Nanobody design against a Marinobacter anti-anti-sigma factor

The starting design is a nanobody that sits across a helical face and an adjoining loop of its target, an anti-anti-sigma factor from Marinobacter. All structures and binding effects described here are computed, and none has been measured in a laboratory.

Target sequence: MNSVADFDNDTGCLSFRGELTIYEANAASEHLCQAFASGGLRSVDLGGVTELDTAGLQILLLARRLEVSGSQTVALVNHSEAVREVFELAELEGQP

Starting binder: QVQLVESGGGLVQAGGSLRLSCAASGSDFEIYLAGWYRQAPGKQRELVAVIMSATTEAYADSVEGRSTISSDNAKNTVYLQLSSLKPEDTAVYYCNAIPISIRNPLDADKYWGQGTQVTVSS

Numbering runs sequentially along each chain, without an antibody scheme. The binder's CDR2 loop lies against target S29, E30, C33 and Q34, while CDR1 and CDR3 cover the stretch from target L57 to L66. The framework also takes part: binder Y37 and L47 rest on target F36, and binder R45 forms a salt bridge with target E67.

1. What does the CDR3 replacement P105L do to the starting design? Prediction: it comes out ahead and becomes the current lead. Proline only grazes target Q58, whereas leucine lies against target L61 and L62 and hydrogen-bonds through its backbone to target R65. Covering these hydrophobic residues plausibly outweighs losses elsewhere, including the hydrogen bond from binder Q44 to target S69.

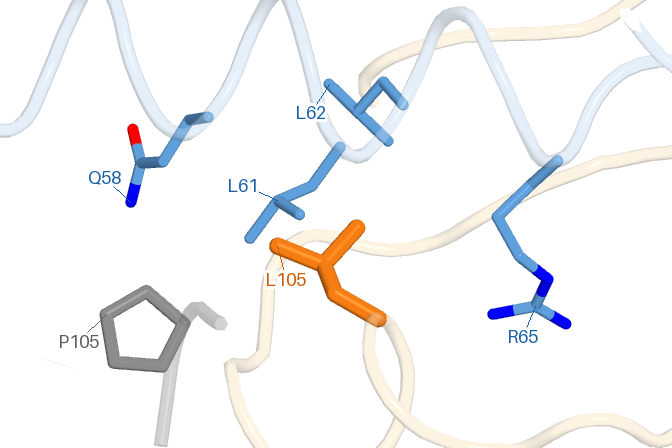
P105L near target Q58, L61, L62 and R65, with the old binder laid onto the new pose, the old side chain gray, the new one orange and target residues blue. The close-ups each come from a single predicted structure, whose polar contacts are dashed; some don't hold up in repeat predictions, and the text doesn't count them.

2. How does P99T/A108P/D109E, all in CDR3, compare with the current lead? Prediction: it outperforms the lead in silico and is carried forward. Unlike alanine, binder P108 rests on target L61 and R65, and it makes a backbone hydrogen bond to that arginine, as binder D109 previously did. Binder T99 and E109 make little or no contact, while binder Y32 gains hydrogen bonds to the backbone of target Q58 and I59. Proline may steady the loop, but no single replacement can take the credit.

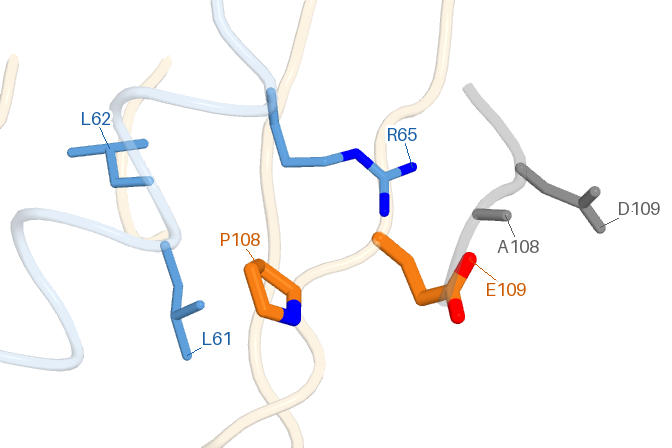
A108P and D109E beside target L61, L62 and R65, with the old binder laid onto the new pose.

3. What happens with T56D/A58L/I100Q, spanning CDR2 and CDR3? Prediction: this candidate falls far behind. Aspartate gives up threonine's packing against target E30 and C33, and that glutamate may repel it. Binder L58 keeps target C33 and adds A37, binder position 100 still only brushes target Q58, and binder Y32 loses its hydrogen bonds. Charge repulsion is a reasonable suspect, though it is not isolated.

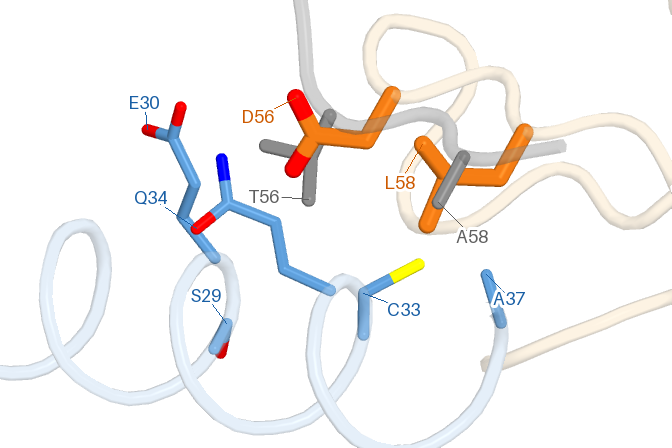
A58L and T56D with target S29, E30, C33, Q34 and A37.

4. What is the effect of L106F in CDR3? Prediction: it is harmless but no real help, so the lead stays. Leucine touches target L57 and L61, and the larger ring reaches target T54 and Q58 as well. Leucine may already supply the hydrophobic cover that is useful here.

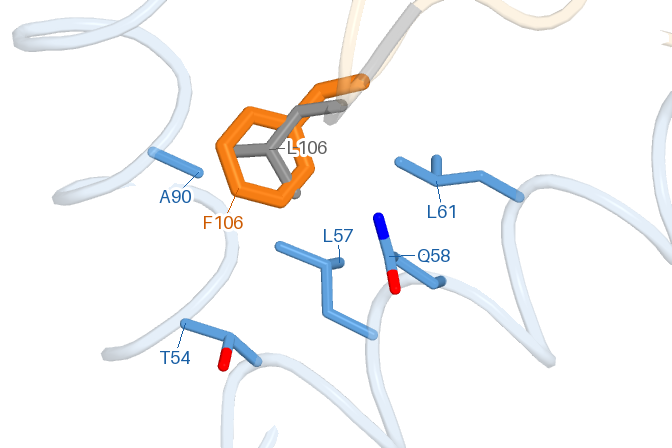
L106F among target T54, L57, Q58, L61 and A90.

5. How does T56L in CDR2 fare? Prediction: it finishes about level with the lead and is not kept. Leucine retains threonine's contact with target E30 but trades target C33 for S29, and binder Y32 loses its hydrogen bond to target I59. The changes appear to cancel out.

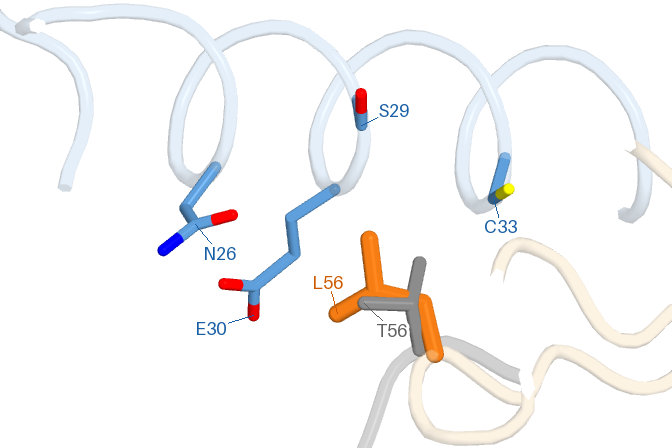
T56L alongside target N26, S29, E30 and C33.

6. What comes of exchanging aromatic rings with Y32W in CDR1? Prediction: the replacement impairs modelled binding and is dropped. Tryptophan still lies against target Q58 and L62 but lacks tyrosine's hydrogen bonds to the backbone of target Q58 and I59. The missing hydroxyl or the extra bulk could be responsible.

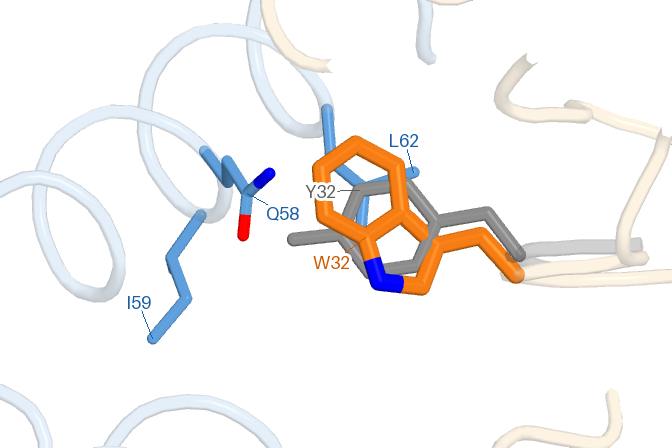
Y32W next to target Q58, I59 and L62.

7. Where does L33I/Y59A/K110Y, with a replacement in each CDR, stand? Prediction: it is a much poorer predicted binder. Binder K110 forms a salt bridge with target E67 and a hydrogen bond to the backbone of target R65, whereas tyrosine merely leans on that arginine. Binder I33 keeps target L62 and L66, binder position 59 remains marginal, and binder Y32 loses its hydrogen bonds. Removing the charge pair probably matters, although the other replacements may contribute.

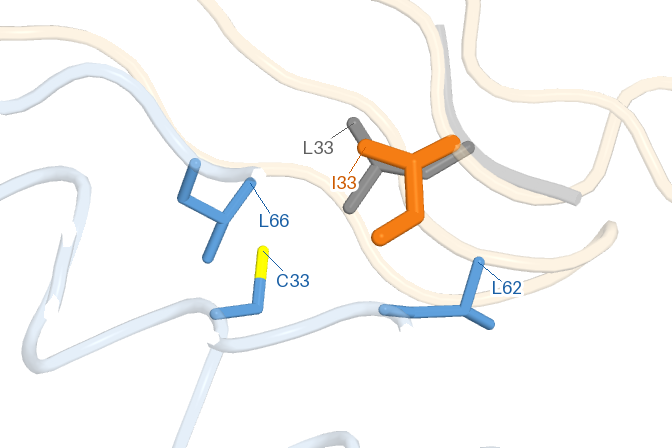
L33I with target C33, L62 and L66.

8. What about L33P/Y59W/P108I, again spread over all the CDRs? Prediction: it underperforms badly in silico. No reliable bound arrangement emerges, so there are no new contacts to interpret. In the lead, binder L33 covers target L62 and L66, and binder P108 covers target L61 and R65. Both patches may be disturbed, and proline could also distort the binder's backbone at position 33.

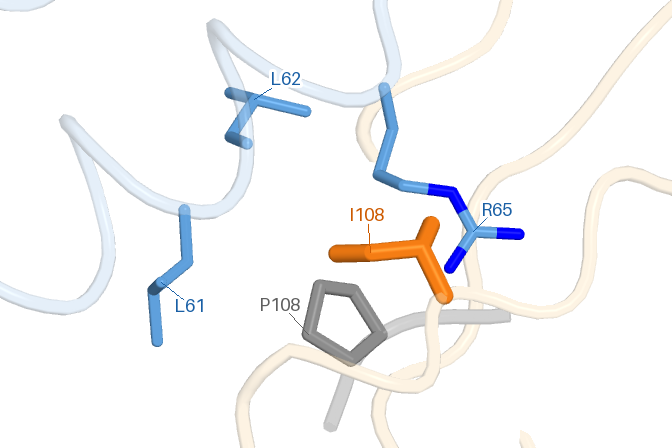
P108I near target L61, L62 and R65, with the candidate laid onto the earlier design's pose.

9. How does A58V/P108R, in CDR2 and CDR3, turn out? Prediction: it comes out far behind, and its placement on the target is uncertain. An arginine at binder position 108 would put positive charge beside target R65, while valine adds bulk where binder A58 meets target C33. Either could be at fault.

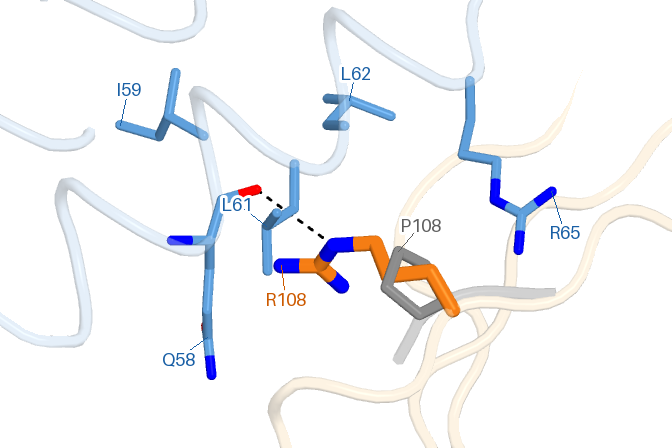
P108R with target Q58, I59, L61, L62 and R65.

10. What follows from L33I/P108K, in CDR1 and CDR3? Prediction: the pair is very harmful to computed binding, and the lead stands. Again the complex cannot be modelled with confidence. Lysine could be repelled by target R65, where proline fits, but L33I also appears in candidate 7, so its branched shape may share the blame.

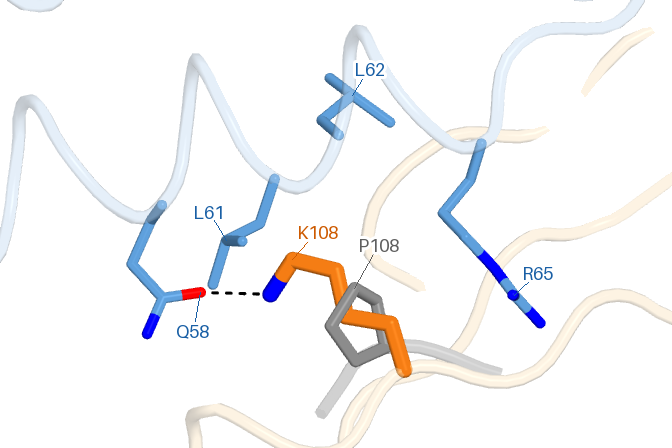
P108K beside target Q58, L61, L62 and R65.

11. What does T56I/I100V, in CDR2 and CDR3, bring? Prediction: it improves modelled binding and becomes the current lead. Isoleucine keeps threonine's contacts with target E30 and C33 and adds S29, while binder position 100 gives up its glancing contact with target Q58. Like threonine and unlike leucine, isoleucine branches next to the backbone, which may let it extend the packing without losing target C33. Its effect is not separated from that of I100V.

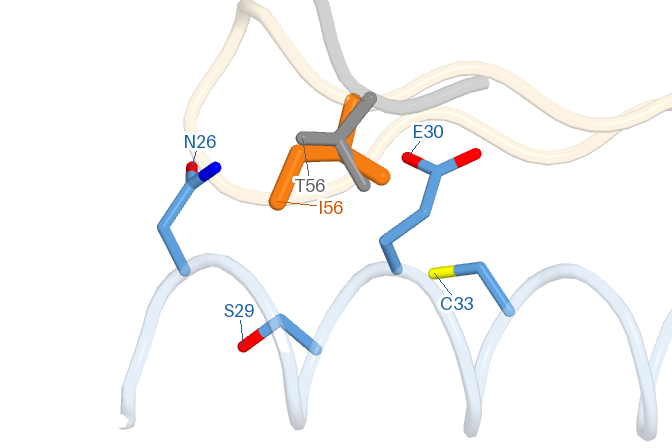
T56I alongside target N26, S29, E30 and C33.

12. How does Y32L/E57L/I98D, with a replacement in each CDR, compare? Prediction: it underperforms the new lead by a wide margin. Binder I98 lies against target L62, R65 and L66, but aspartate keeps only L62. Y32L loses target L62, binder position 57 stays out of contact, and the salt bridge from binder K110 to target E67 disappears. Placing a charge against the target's leucines is a likely cost, though not tested alone.

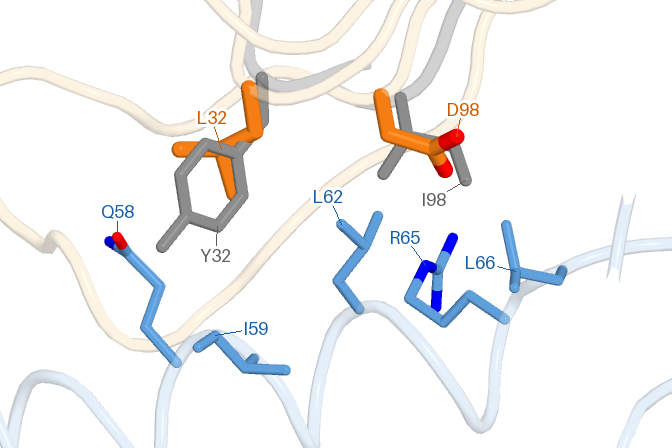
Y32L and I98D with target Q58, I59, L62, R65 and L66.

13. What is the result of R103S in CDR3? Prediction: it is roughly neutral and is not adopted. Neither arginine nor serine holds a lasting contact with the target, which probably explains the tolerance. An added contact between binder A58 and target Q34 brings no evident benefit.

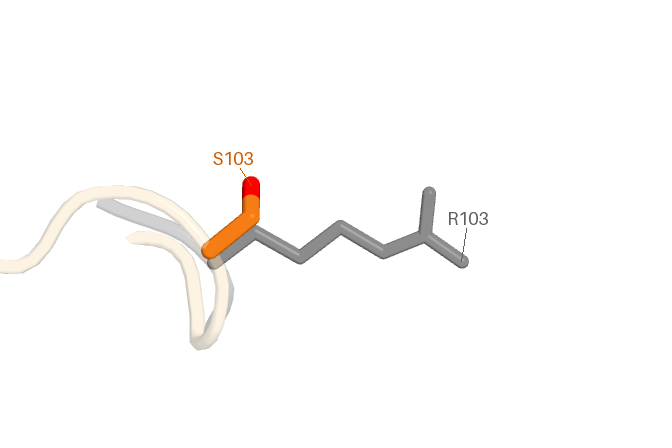
R103S, with no target residue close enough to be drawn.

14. And what of E57T in CDR2? Prediction: it about ties with the lead, which is retained. Although its neighbours in the binder both touch target C33, position 57 has no consistent target contact as either glutamate or threonine, so its charge seems unimportant.

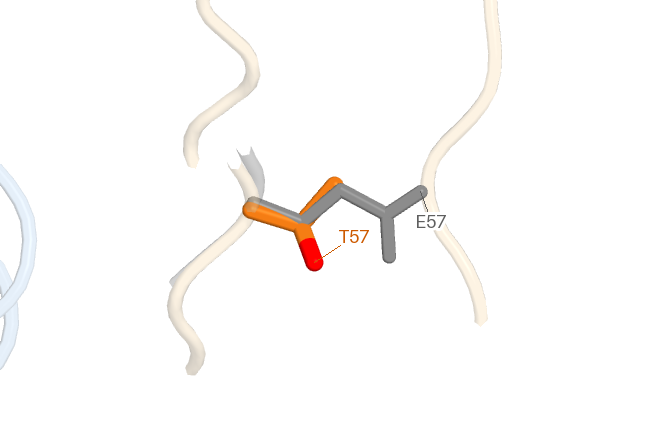
E57T, with no target residue near enough to appear.

15. How does L105F/P108V in CDR3 perform? Prediction: it matches the lead in silico, more or less, and is not carried forward. Phenylalanine keeps leucine's backbone hydrogen bond to target Q58 and adds packing against target T54 and Q58. Valine retains target L61 and the backbone hydrogen bond to target R65 but no longer packs against that arginine, which gains a salt bridge with binder E109. Proline is thus replaceable at position 108, at least in this combination.

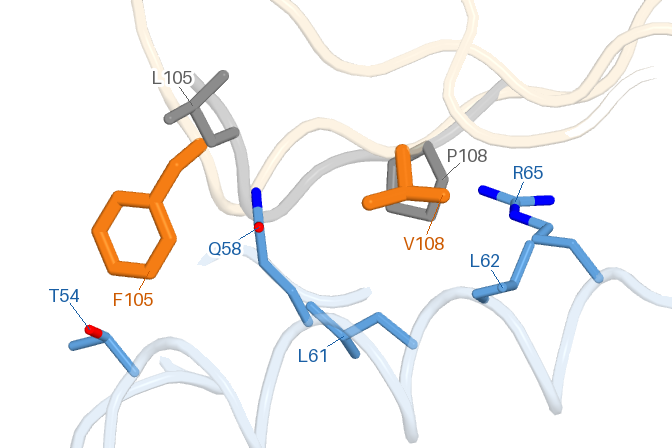
P108V and L105F among target T54, Q58, L61, L62 and R65.

16. What happens with D28G/Y32E/A54G, in CDR1 and CDR2? Prediction: computed binding is about unchanged, and the lead stays. Binder positions 28 and 54 make no regular target contact before or after. Glutamate keeps tyrosine's contact with target L62 but loses Q58. Gains elsewhere, including a salt bridge from binder D107 to target R65, may offset this and other losses, such as binder L33 leaving target L62.

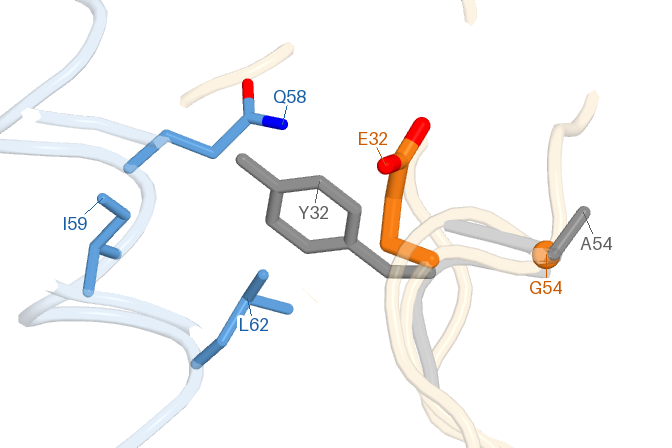
Y32E and A54G with target Q58, I59 and L62.

The best design overall is candidate 11, which carries T56I/P99T/I100V/P105L/A108P/D109E. It is a far better predicted binder than the start, and its interface is modelled with confidence.

Final binder: QVQLVESGGGLVQAGGSLRLSCAASGSDFEIYLAGWYRQAPGKQRELVAVIMSATIEAYADSVEGRSTISSDNAKNTVYLQLSSLKPEDTAVYYCNAITVSIRNLLDPEKYWGQGTQVTVSS

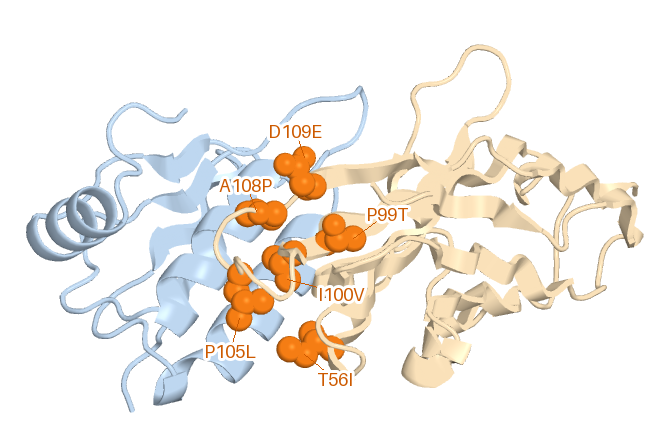
The whole final complex, with the target pale blue, the binder pale orange and side chains that differ from the start as orange spheres.

Against this target, the predictions favor hydrophobic cover for its L57, L61, L62 and L66, supplied chiefly by binder L33, I98, L106 and P108, with help from Y32 and M52. Leucine is preferred to proline at binder position 105, and a compact, uncharged residue suits position 108. Around target S29, C33 and F36, the favored binder offers nonpolar L47, V50 and M52, a branched I56 and a small A58. Polar contacts complete the site: binder R45 and K110 pair with target E67, and the CDR3 backbone hydrogen-bonds to target Q58 and R65.

The predictions disfavor tryptophan at binder position 32. Less certainly, because these replacements come in groups, they argue against acidic residues at binder positions 56 and 98, basic ones at 108, a larger side chain at 58, and replacing L33 or K110. Extra bulk at binder position 106 and changes at the noncontacting positions 57 and 103 bring no predicted gain.